# Designing a minibinder against a four-helix bundle protein

The starting design is a 65-residue minibinder that lays its first helix along the target, a four-helix bundle protein from the PVC group of bacteria.

Target sequence, possibly one domain of the protein: MTSDTKQTGSQRPYDLVERTAQFGESVIRFAKTIPSSPVTASLIRQIVRAGTSVGANMCEANDAVSRKDFRNKMGICRKEASEVKHWLRMISTAEPTMADKARDIWQEANELNLIFAKSFHTAGRESSETDSPK

Starting binder: SEEEELRAYRAQAYALSVLYSHGRRQRDEERGEPSNAPKYSDELVAEARRIMPAFREFKRALAAR

Near the beginning of helix 1, binder L6, Y9 and R10 meet the target around N62, S66 and F70. Farther along, binder Y20 rests on target L114 and I115, and binder R24 pairs with target E108 and E111. A loop passes target R19, and helix 2 reaches target T122.

Every structure and outcome here is computed, and nothing is measured in a laboratory. Each round makes substitutions in the binder and compares the result with the template, the best design so far.

## Round 1: Y9→R and P38→S

Together, Y9→R and P38→S are predicted to destabilize the complex severely. In the template, Y9 lies against target R67, F70 and A123, and P38 against target R19. The variant has no reliable placement. Trading an aromatic ring for a positive charge beside target R67 is a plausible cause, though the two substitutions cannot be separated.

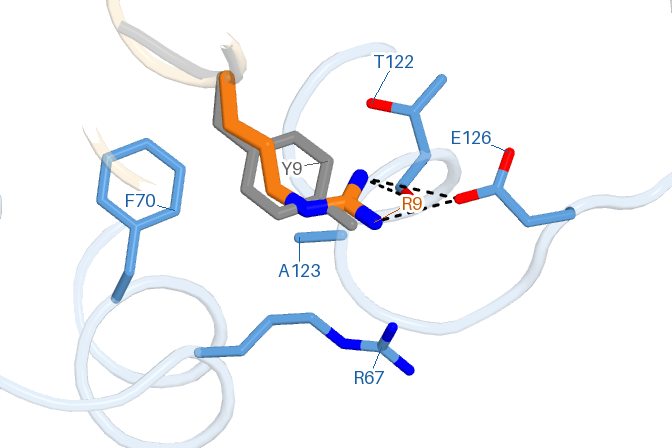
Y9→R beside target R67, F70 and A123, with the old side chain in gray, the new one in orange and target residues in blue. These views use one predicted model apiece and draw its polar contacts as dashes; a bond that most other predictions lack is treated as absent in the text.

## Round 2: R10→K

R10→K is predicted to stabilize the complex. Arginine hydrogen-bonds to the backbone of target N62 and A64. Lysine keeps the bond to N62 and also leans on target F70, suggesting that a slimmer side chain fits better against that ring. K10 enters the template.

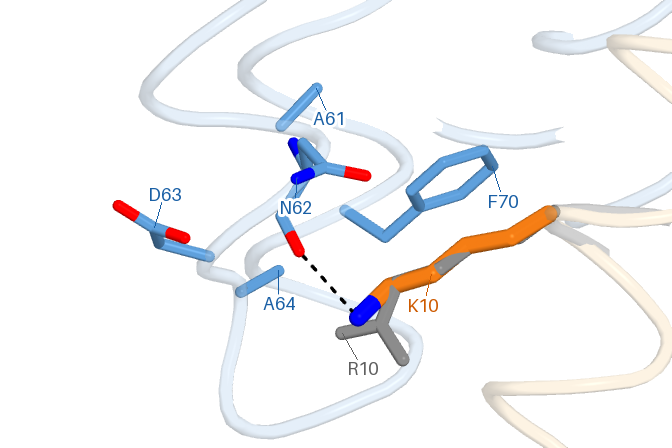
R10→K with target N62, A64 and F70.

## Round 3: A13→M and P38→A

With A13→M and P38→A, predicted stability is essentially unchanged. A13 only grazes a largely hydrophobic patch, whereas methionine settles against target L16, M58, F70 and M74. Meanwhile, A38 gives up proline's contact with target R19, and binder Y14 and Y40 lose touch with target D15. Gains and losses may cancel, and the template stays.

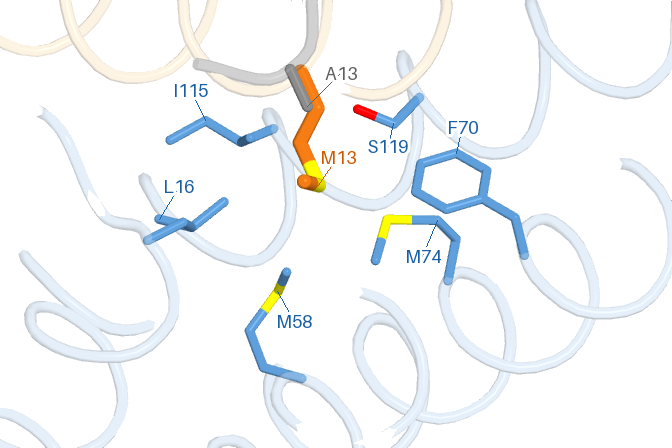
A13→M among target L16, M58, F70 and M74.

## Round 4: L6→V and Y9→Q

The pair L6→V and Y9→Q is predicted to destabilize the complex. Leucine spans target V65, S66 and F70, but the shorter valine reaches only S66. Glutamine keeps most of tyrosine's neighbors, losing target T122, yet offers them no ring. Either change could weaken the hydrophobic packing around target F70.

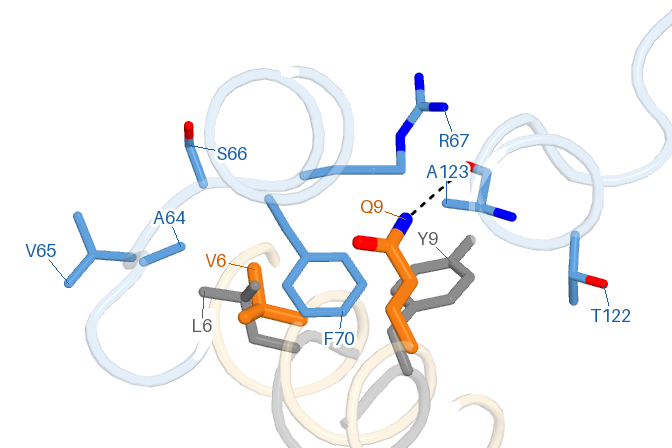
L6→V and Y9→Q near target V65, S66, R67 and F70.

## Round 5: L44→E

A more stable complex is predicted for L44→E. Neither side chain makes a lasting contact with the target from this helix 2 position. A salt bridge appears far away, between binder E5 and target R67, but the local contacts do not explain the gain. E44 joins K10 in the template.

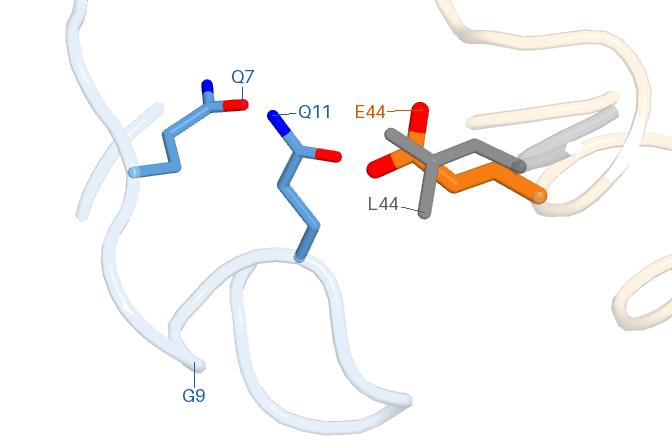
L44→E with target Q7, G9 and Q11.

## Round 6: R56→P

R56→P is predicted to destabilize the complex greatly. Neither residue holds the target directly, but proline lacks the amide hydrogen a helix needs and probably distorts helix 2. The binder shifts, its Q12 and F55 lose target T122, and its N36 loses a hydrogen bond to target D104.

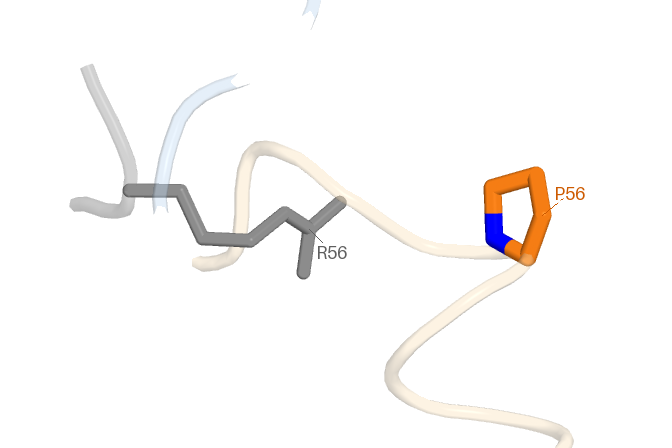
R56→P with the old binder superimposed on the new pose and no target residue near enough to draw.

## Round 7: Y40→W and R56→Y

Combining Y40→W with R56→Y is predicted to destabilize the complex. Tryptophan loses tyrosine's faint contact with target R19, and Y56 merely brushes target T122. Binder R24 also loses a hydrogen bond to the backbone of target Q107. Neither new ring finds much to pack against, and the cost cannot be assigned to either alone.

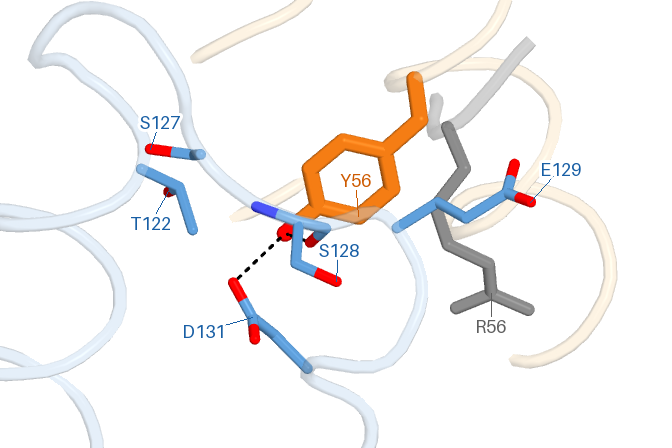
R56→Y near target T122, S127 and S128.

## Round 8: Y14→L

The prediction for Y14→L is a less stable complex. Tyrosine covers target R12, P13 and D15, in a loop near the target's N-terminus, while leucine retains only D15. A broad, flat ring seems better suited to this stretch than a shorter, branched side chain.

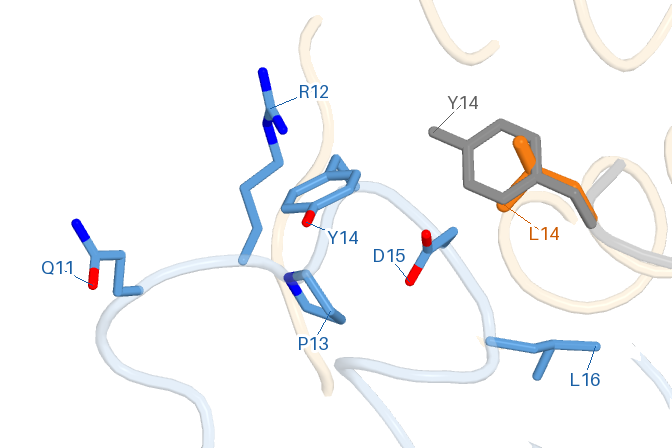
Y14→L against target R12, P13 and D15.

## Round 9: Y9→F

Y9→F leaves predicted stability about where it was. Phenylalanine preserves the contacts with target R67, F70 and A123 and also touches T122. The ring therefore appears to do the work here, with little help from the hydroxyl. The template keeps Y9.

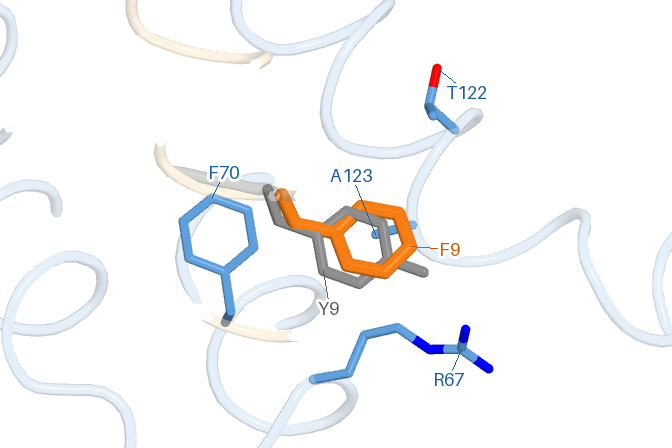
Y9→F with target R67, F70, T122 and A123.

## Round 10: S21→G and E33→V

S21→G and E33→V are jointly predicted to stabilize the complex. Position 21 hydrogen-bonds to target E111 through its backbone both before and after, and loop position 33 has no persistent target contact in either form. Glycine may let helix 1 sit closer, but the contacts neither establish this nor show which substitution helps. Both are carried forward.

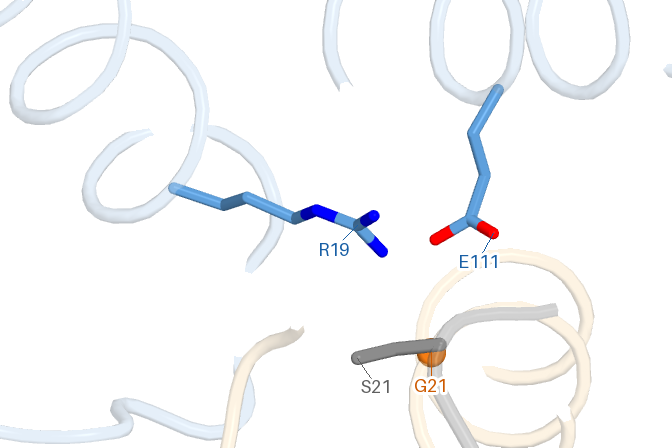
S21→G beside target R19 and E111.

## Round 11: R24→Y

R24→Y is predicted to destabilize the complex sharply. Arginine forms salt bridges with target E108 and E111, despite the like charge of target R19 nearby. Neutral tyrosine cannot replace these ion pairs, which probably explains why no dependable binding arrangement emerges.

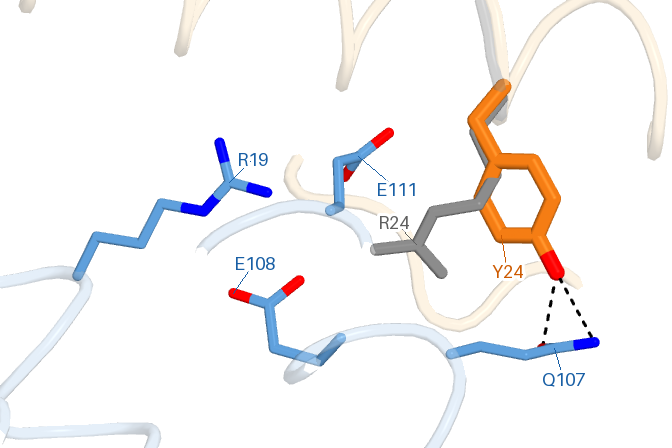
R24→Y near target R19, E108 and E111.

## Round 12: K10→L

No appreciable change in stability is predicted for K10→L. In the current template, lysine hydrogen-bonds to the backbone of target N62 and A64. Leucine forfeits those bonds but still rests on N62 and F70. The F70 contact, shared by lysine and leucine but absent with arginine, may matter more than charge. K10 remains.

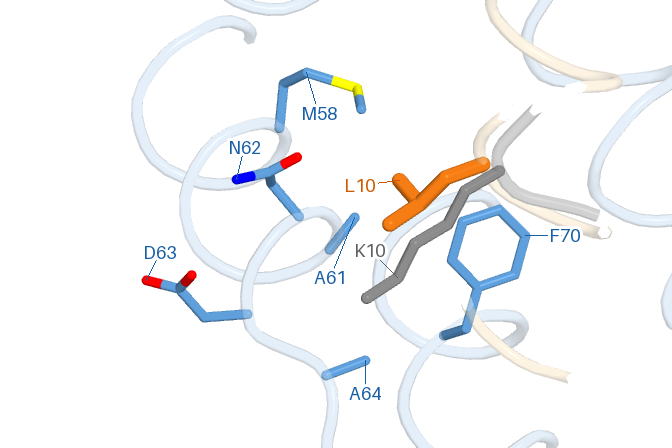
K10→L with target N62, A64 and F70.

## Round 13: G21→E

A large destabilization is predicted for G21→E. Glutamate gains a salt bridge with target R19, but brings negative charge close to target E108 and E111, and the backbone hydrogen bond to E111 disappears. Binder R24, N36 and P38 lose contacts too. Repulsion and crowding probably outweigh the new ion pair.

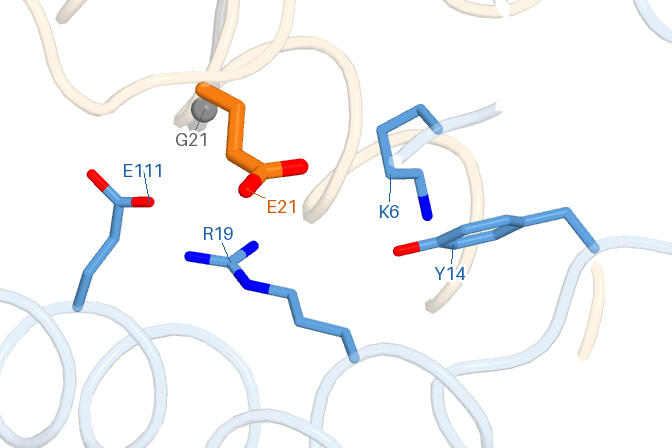
G21→E near target R19 and E111.

## Round 14: Y14→R and R24→E

Made together, Y14→R and R24→E are predicted to destabilize the complex drastically. The first removes a ring that lies on the target's own Y14 and D15. The second turns the salt-bridge partner of target E108 and E111 into an acid. The variant cannot be placed with confidence. Rounds 8 and 11 suggest that both substitutions could contribute.

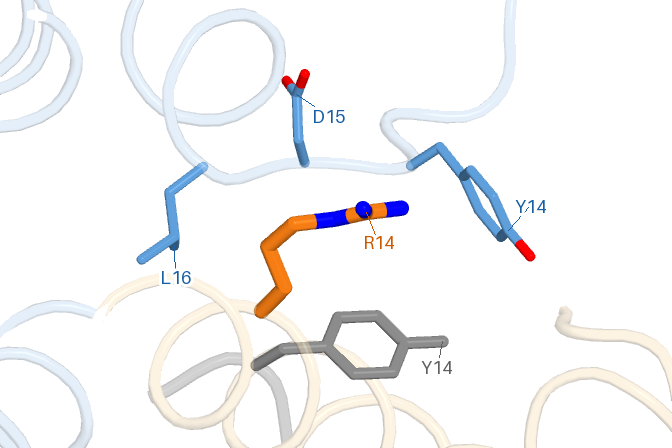
Y14→R beside target Y14, D15 and L16.

## Round 15: Y40→H and E44→P

Y40→H with E44→P is predicted to be roughly neutral. Position 40 exchanges a glancing contact with target R19 for one with D15, and position 44 loses its light touch on target P13. Binder Y14, E47 and I51 pick up target R12. Proline may be tolerated because position 44 lies near the start of helix 2, where the amide hydrogen matters less. Neither substitution is kept.

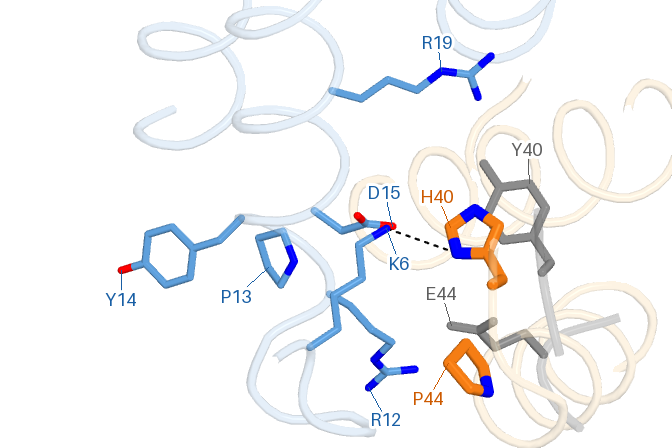
Y40→H and E44→P near target R12, P13, D15 and R19.

## Round 16: F55→R

F55→R is predicted to destabilize the complex. Phenylalanine sits against target T122, whereas arginine loses that contact and approaches the positive charge of target R125. The binder moves, and its Q12 and K59 lose their hydrogen bonds to T122. The ring likely helps hold both helices in position here.

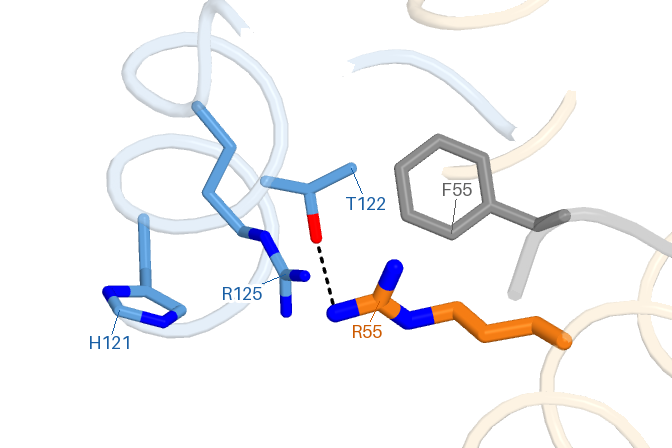
F55→R near target T122 and R125.

## Round 17: Y20→E and P38→E

The combination of Y20→E and P38→E is predicted to destabilize the complex strongly. Tyrosine stretches across target E111, L114, I115 and K118. Glutamate pairs with K118 but loses L114 and places an acid beside E111. E38 abandons target R19 for a salt bridge with target R12. The new ion pairs apparently fail to repay the lost packing, though each substitution's share is unknown.

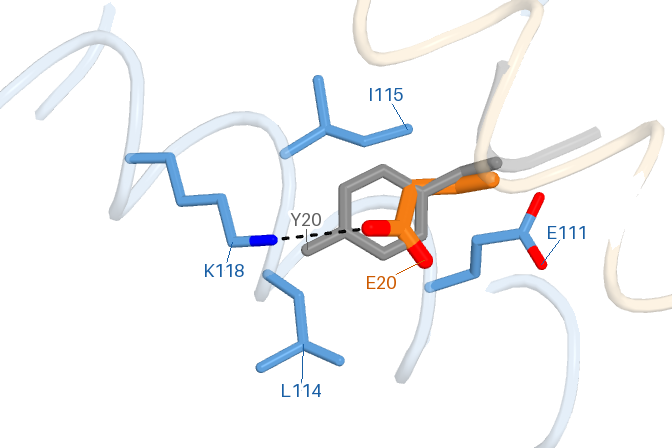
Y20→E against target E111, L114, I115 and K118.

## The resulting design

The best design is the template from round 10, carrying R10→K, S21→G, E33→V and L44→E. It is predicted to form a far more stable complex than the starting binder, and its interface is modelled with confidence.

Final binder: SEEEELRAYKAQAYALSVLYGHGRRQRDEERGVPSNAPKYSDEEVAEARRIMPAFREFKRALAAR

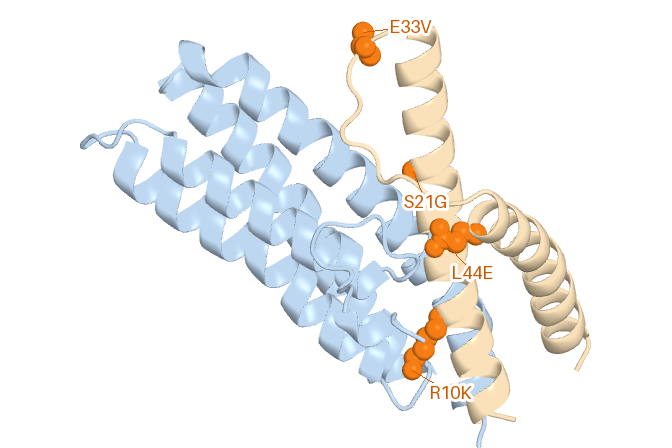
The final complex, with the target in pale blue, the binder in pale orange and side chains that differ from the start as orange spheres.

## What this target wants

The predictions favor an interface carried mainly by helix 1. Around target F70, they favor a ring at binder position 9, either tyrosine or phenylalanine, and lysine or leucine at 10, with L6 alongside. Tyrosine at 14 suits the target's N-terminal loop. Y20 covers target L114 and I115, although its substitution is tested only in a pair.

At the acidic patch of target E108 and E111, the predictions favor arginine at binder position 24 and a small, uncharged residue at 21. On helix 2, they favor phenylalanine at 55 against target T122, accompanied by hydrogen bonds from binder Q12 and K59.

They disfavor acids facing target E108 and E111, a positive charge beside target R125, and proline well inside helix 2. More generally, they argue against trading interface rings for charged side chains, even when a new salt bridge results.